Side-chain replacements in a nanobody designed against a Methanobacterium toxin

Our target is a type II toxin-antitoxin mRNA interferase toxin of the RelE/StbE family, from Methanobacterium.

The target sequence, possibly one domain of the protein: MTFFLDVSDEAKHRLRKLKKKDPELTKRILKKFDLIIKNPYHYEVLKGDLHDARKAPVGDKYRIIFDIHEDEKSVIILLFGHRKDIYTKNELFKAFQKSKKRR

The starting nanobody, numbered sequentially rather than by an antibody scheme: QVQLQESGGGLVQPGGSLRLSCAASGDISRYKATGWYRQSPGKQRELVATIYESFLEIHVYSVKGRFTISRENAKNAWYLQMNSLKPEDTGVYYCHARKTPKDTSWGQGTQVTVSS

This is the structural model for those sequences.
């Protein structure tokens, strides 16, 4: 079964800004959301402070970070950004903490 | 929870079109997701299309370019325009609404049959 898609407040804010600045990247990100919800366990599990969250690539340079809520059959998009800096953003950790409390 | 009712299903020839409607019993303006799922015989229910907060549209890639989802908050309704229908689109179509992660509603389903 395809998982339900949910998007963190932090990721929504970035999407609204990105849609204005780079519509083509926005389309690629939204297209990847489709792939993630169809097979979320395909994607690499993160370790450390983000353990159990997962990452999916968008091209070479960008990553989507998401959490899976098995009981709700939901994928929670936590944040997206450039692979060189996404893992250190306070927005990501804030979104992840909210997602974990919801579990 | 709002109550949801689908309409617009039926029998149509390959290449034809149908427009599905979902009517909600209450205000949908605060719903995070409104969408459509379908279930073919012998298969699991799958996502067809979803609108997230009116600024996102999610399409299953197998029907990309043939189906269009739209939402009218003022009418508490959303729609699925299905064009160029194929026999593999046959199934029961369910509207779906999600207010919070644990507050979801499903319609009863409407049959769509694509056959000669």
């Amino acid at each position: 079964m395809t998982f339900f898609l949910d998007v963190s407040d932090e990721a929504k804010h970035r999407l609204r800004k990105l849609k204005k600045k780079d519509p083509e990247l926005t389309k690629r990100i939204l297209k990847k959301f489709d792939l993630i919800i169809k097979n979320p366990y395909h994607y690499e599990v993160l370790k450390g402070d983000l353990h159990d969250a997962r990452k999916a690539p968008v091209g070479d340079k960008y990553r989507i970070i998401f959490d899976i809520h098995e009981d709700e059959k939901s994928v929670i998009i936590l944040l997206f950004g450039h692979r060189k800096d996404i893992y250190t953003k306070n927005e990501l950790f804030k979104a992840f903490q909210k997602s974990k409390k919801r579990r | 929870q709002v109550q949801l009712q689908e309409s617009g299903g039926g029998l149509v020839q390959p290449g034809g079109s149908l427009r599905l409607s979902c009517a909600a019993s209450g205000d949908i303006s605060r719903y995070k997701a409104t969408g459509w799922y379908r279930q073919s015989p012998g298969k699991q229910r799958e996502l067809v299309a979803t609108i997230y907060e009116s600024f996102l549209e999610i399409h299953v890639y197998s029907v990309k370019g043939r189906f269009t989802i739209s939402r009218e908050n003022a009418k508490n309704a959303w729609y699925l325009q299905m064009n160029s229908l194929k026999p593999e689109d046959t199934g029961v179509y369910y509207c779906h609404a999600r207010k919070t992660p644990k507050d979801t509603s499903w319609g009863q389903g409407t049959q769509v049959t694509v056959s000669s």

Every structure and every effect on binding that we will see is computed, not measured.

We begin with the starting nanobody as our reference and make two replacements, E53V and R98Y. In CDR2, E53 forms a salt bridge with target K12; in CDR3, R98 lies against target F4 and hydrogen-bonds to S74. This variant is predicted to lower affinity, and no reliable binding arrangement emerges. Two polar interactions are removed at once, so we cannot say which replacement is responsible.

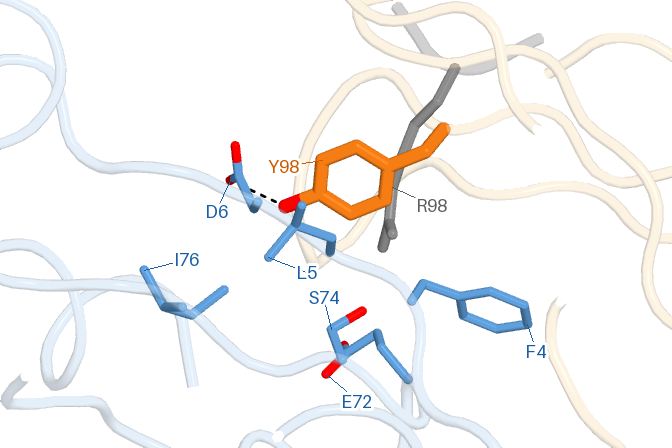
R98Y near target F4, E72 and S74, with the old side chain gray, the new one orange and target residues blue. Here and below, any dashes link polar atoms that lie close in one sampled model; the description keeps to bonds found in a majority of the models.

Next is K32R in CDR1, where the lysine sits near another positive charge, target K12. The modelled interface binds no differently. Arginine stays near K12 and also approaches target R102, so any repulsion presumably remains. We keep the reference.

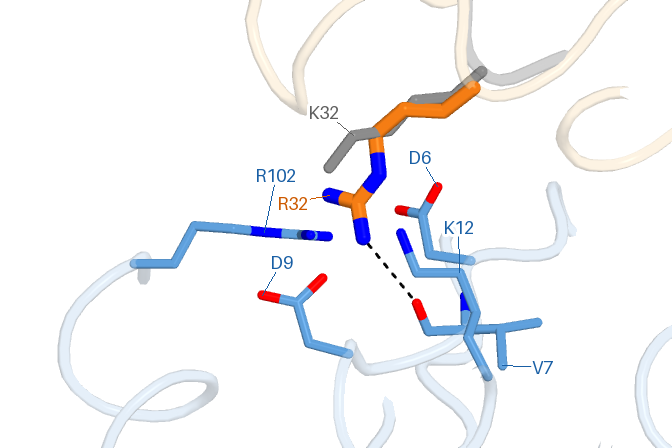
K32R with target D6, K12 and R102.

L56E replaces a CDR2 leucine that rests on L30, in a target helix. Predicted binding is weaker than that of the reference, with no dependable placement on the target. A carboxylate is probably a poor partner for that hydrophobic surface.

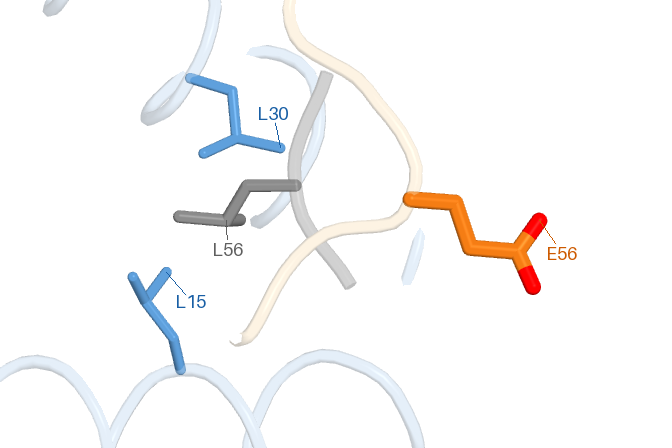
L56E, overlaid on the earlier design's pose, with target L15 and L30.

Next door, F55Y adds a hydroxyl to a ring that touches target K12, at a position whose backbone hydrogen-bonds to K19. The predicted binding outlook is neutral. Tyrosine leans on target R16 and hydrogen-bonds to it, while binder L56 leaves L30 for K12, R16 and K19. The loop seems to trade one set of contacts for another, and we keep phenylalanine.

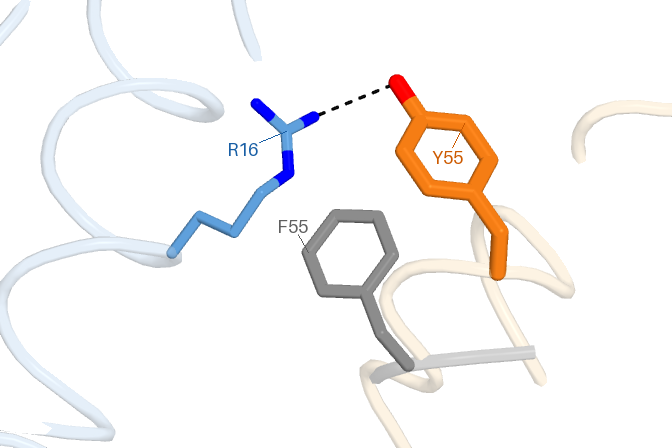
F55Y with target R16, the old binder overlaid on the new pose.

Now we combine K32I, which removes the charge near target K12, with P101Y, at a CDR3 proline touching target R102. This design is predicted to lower affinity. It has no trustworthy pose, so contacts cannot explain the result or separate the two replacements.

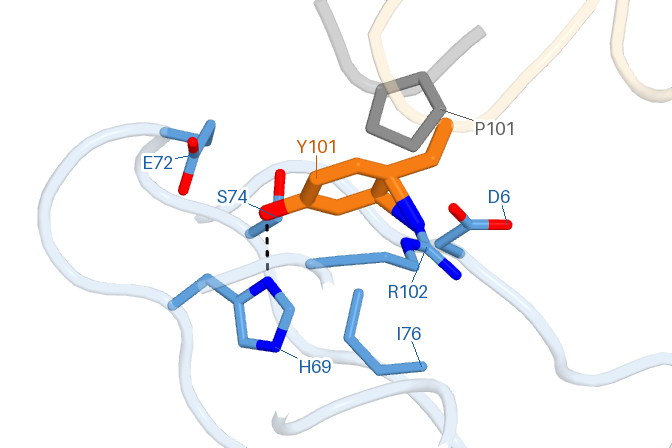
P101Y with target D6, H69, E72, S74, I76 and R102.

R98L changes only the arginine that meets target F4 and S74. The interface is expected to bind worse, and the nanobody finds no convincing position. Leucine's shorter, branched shape may fit poorly here, though we have no contacts to confirm that.

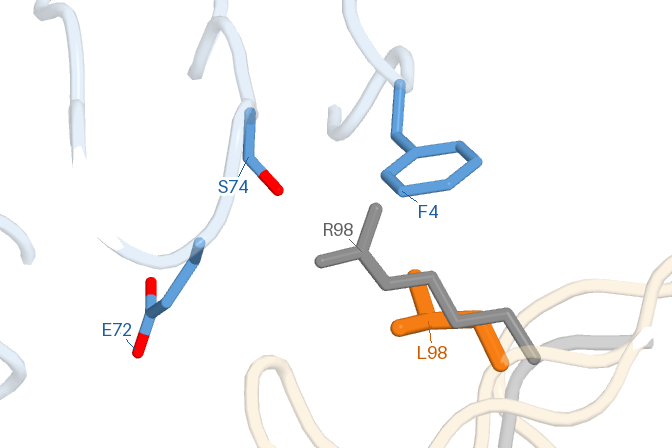
R98L with target F4, E72 and S74.

Y52M replaces a CDR2 tyrosine lying over L5 and D6 on a target strand. Computed binding is on par with the reference. Methionine retains both contacts and reaches V7 and K12. The pose shifts: framework E46 gains a salt bridge with target K38 but approaches the like-charged D34, and binder L56 loses target L30. Gains and losses appear to cancel, and tyrosine stays.

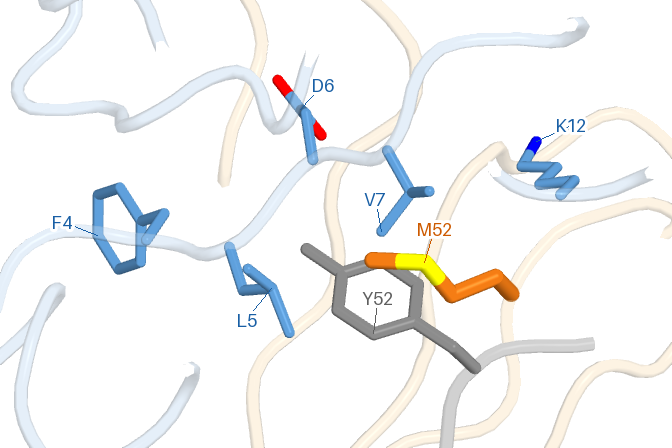
Y52M with target F4, L5, D6, V7 and K12.

Y52V puts valine in place of that same ring over target L5 and D6. Here the predicted outlook is negative, and the complex cannot be placed with confidence. Since methionine is tolerated, the position probably needs reach more than it needs an aromatic ring.

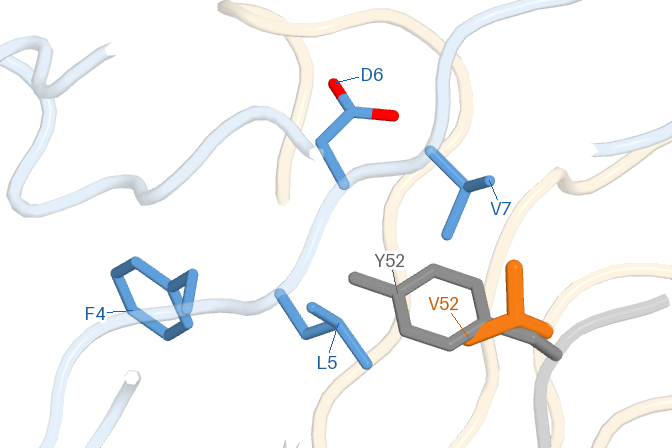
Y52V with target F4, L5, D6 and V7.

T104H changes a CDR3 threonine that has no consistent contact with the target. The variant is predicted to enhance affinity by a large margin. Histidine settles against target F4, which binder Y37, H96 and W106 also touch, and binder R98 gains a hydrogen bond to the backbone of target L5. The added ring plausibly completes an aromatic cluster around F4. This becomes our reference.

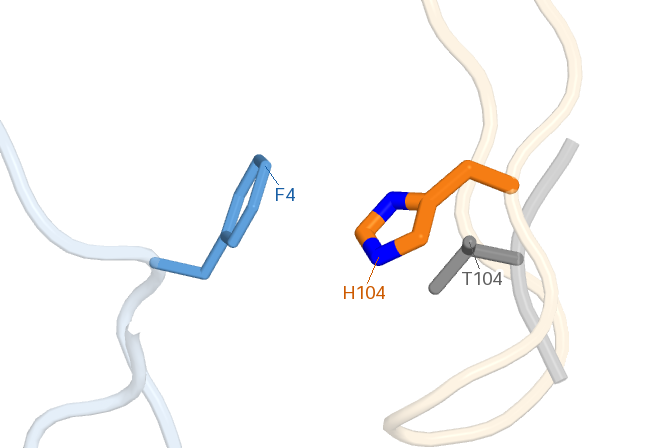
T104H with target F4.

In this background we revisit K32R. The lysine now forms a salt bridge with target D6 while remaining near K12. The modelled interface binds about equally well. Arginine preserves the bridge but lies near target R102 instead, and binder Y52 loses its hydrogen bond to D6. Either positive residue seems adequate, and we retain lysine.

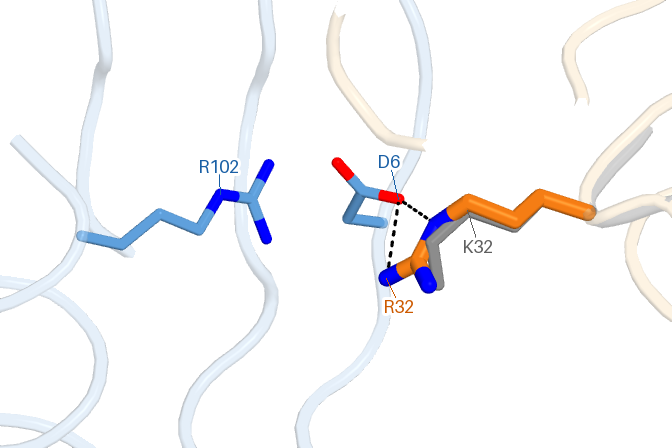
K32R with target D6 and R102.

We then pair K32R, at that bridge to target D6, with Y31L, at a CDR1 tyrosine without a lasting target contact. Predicted binding again matches the reference. Arginine still bridges to D6, and leucine makes no regular contact either, which probably explains why it matters so little. Neither is carried forward.

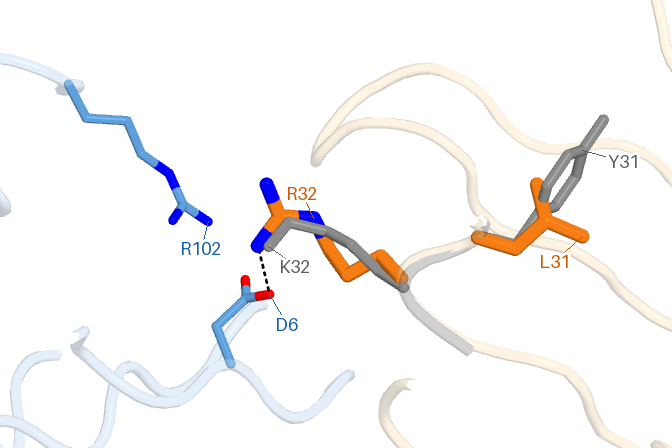
K32R and Y31L with target D6 and R102.

Another design joins K32R, at the same salt bridge, to P101I, where the proline now only grazes target D6 and E72. The computed outlook is negative. Isoleucine reaches target H69, E72 and S74, while arginine keeps its bridge but sits near both K12 and R102. Repulsion may offset the added packing, though K32R alone is neutral and the contacts do not settle the cause.

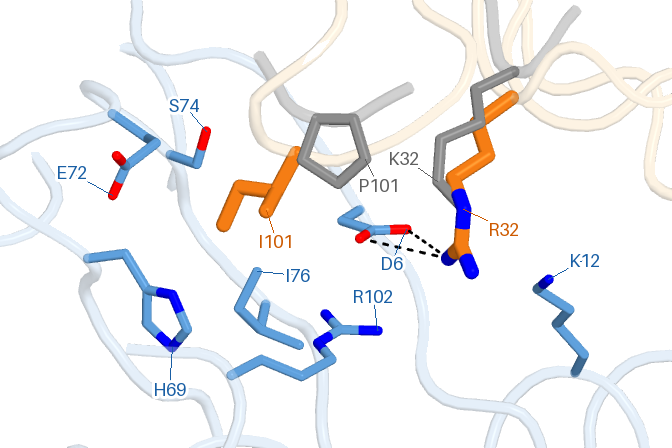
P101I and K32R with target D6, K12, H69, E72, S74, I76 and R102.

Back in CDR2, we make F55W and H59Y. In the current reference, F55 rests against target R16, and H59 only brushes D34. The variant is predicted to lower affinity. Tryptophan touches K12 and R16, tyrosine remains marginal, and framework L47 loses target T2. The larger rings might disturb how the nanobody sits, but neither is tested alone.

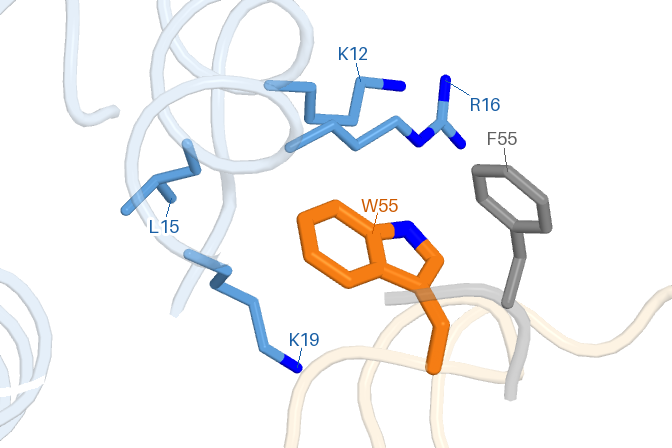
F55W with target K12, L15, R16 and K19.

R98M replaces the arginine that touches target F4 and now hydrogen-bonds to both S74 and the L5 backbone. The interface is predicted to bind better. Methionine keeps the F4 contact without those hydrogen bonds, and binder P101 moves against target D6. A flexible, uncharged chain may suit the F4 cluster. Leucine was tried before H104 arrived, so either shape or background could explain their different outcomes. We adopt this design as the reference.

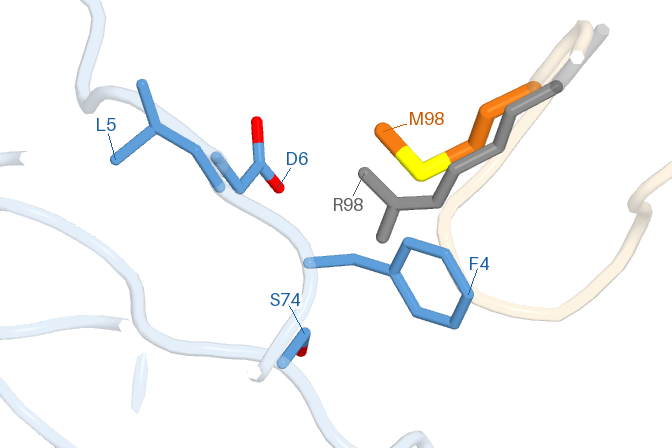
R98M with target F4, L5, D6 and S74.

Now we make L56I and P101I together. At this point L56 has no persistent target contact, and P101 touches target D6 and E72. Modelled binding is stronger than that of the reference. I56 meets target L30, and I101 spreads across D6, H69, E72, S74 and I76. Binder F55 also gains target L15, and binder I58 gains D34. Fuller packing in both loops is a likely reason, but we cannot credit either replacement alone, particularly as P101I also appeared in a design that fared worse. Both go into the new reference.

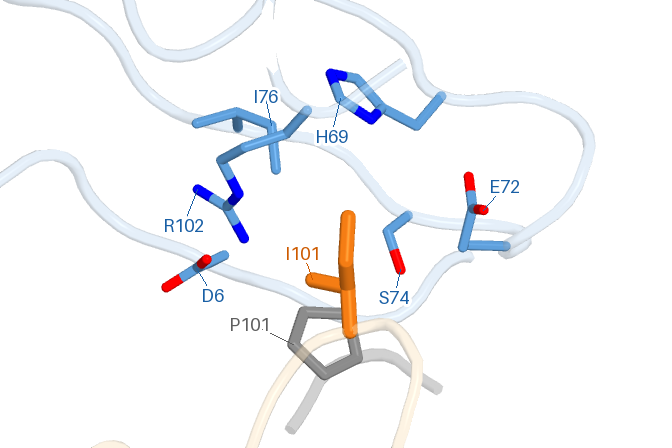
P101I with target D6, H69, E72, S74, I76 and R102.

Next come T34V, at a CDR1 threonine with no stable target contact, and F55G, at the ring now lying against target K12 and L15. The predicted outlook is strongly negative. Valine likewise makes no steady contact, and glycine only skims R16. Binder I56 moves from target L30 to K12, and binder Y52 loses its hydrogen bond to the V7 backbone. Removing the ring could unsettle CDR2, although T34V may contribute.

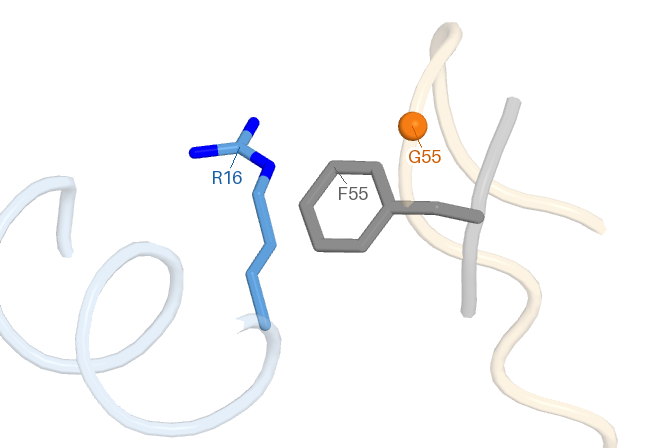
F55G with target R16, the old binder overlaid on the new pose.

I56G removes the side chain that rests on target L30. This variant is predicted to lower affinity. Glycine holds no contact, binder F55 takes over L30, and binder Y52 exchanges its hydrogen bonds to target D6 and V7 for one to the L5 backbone. Together with L56E, this suggests that a hydrophobic side chain here helps position the loop. The reference stands.

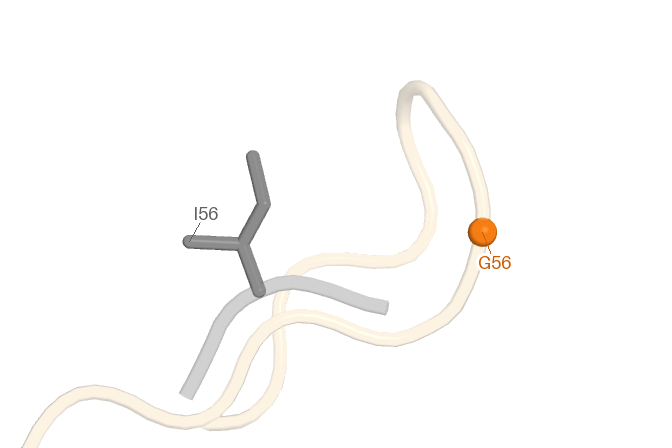
I56G, with the old binder overlaid on the new pose.

The best design overall therefore carries L56I, R98M, P101I and T104H. Its interface is modelled with confidence, and it is predicted to bind far better than the starting nanobody.

Its sequence: QVQLQESGGGLVQPGGSLRLSCAASGDISRYKATGWYRQSPGKQRELVATIYESFIEIHVYSVKGRFTISRENAKNAWYLQMNSLKPEDTGVYYCHAMKTIKDHSWGQGTQVTVSS

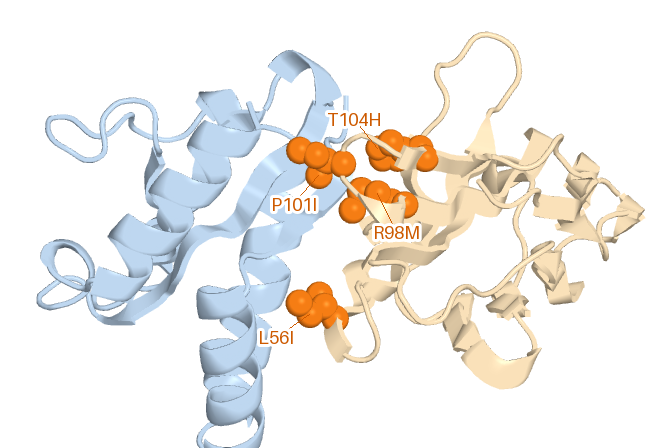
The final complex, with the target pale blue, the binder pale orange and side chains that differ from the start as orange spheres.

So what does this target want? The predictions favor surrounding its F4 with rings, from binder Y37, H96, W106 and especially H104. Methionine is preferred to arginine at nearby position 98, although its own F4 contact is not evident in the final model. Along the same target strand, they favor a long side chain at binder 52, with tyrosine supplying hydrogen bonds to D6 and V7. The final model also pairs opposite charges, binder K32 with target D6 and binder E53 with target K12.

Against the target's helices, the predictions favor phenylalanine or tyrosine at binder 55 and a hydrophobic residue at 56, facing L30, with I58 touching D34 and I37. Isoleucine at binder 101 covers the patch around target H69, S74 and I76, and is favored in the company of I56 and M98.

They disfavor valine at 52, glutamate or glycine at 56, and leucine at 98 in the starting background. Glycine and tryptophan at 55 also look unpromising, though each was tested only alongside another replacement.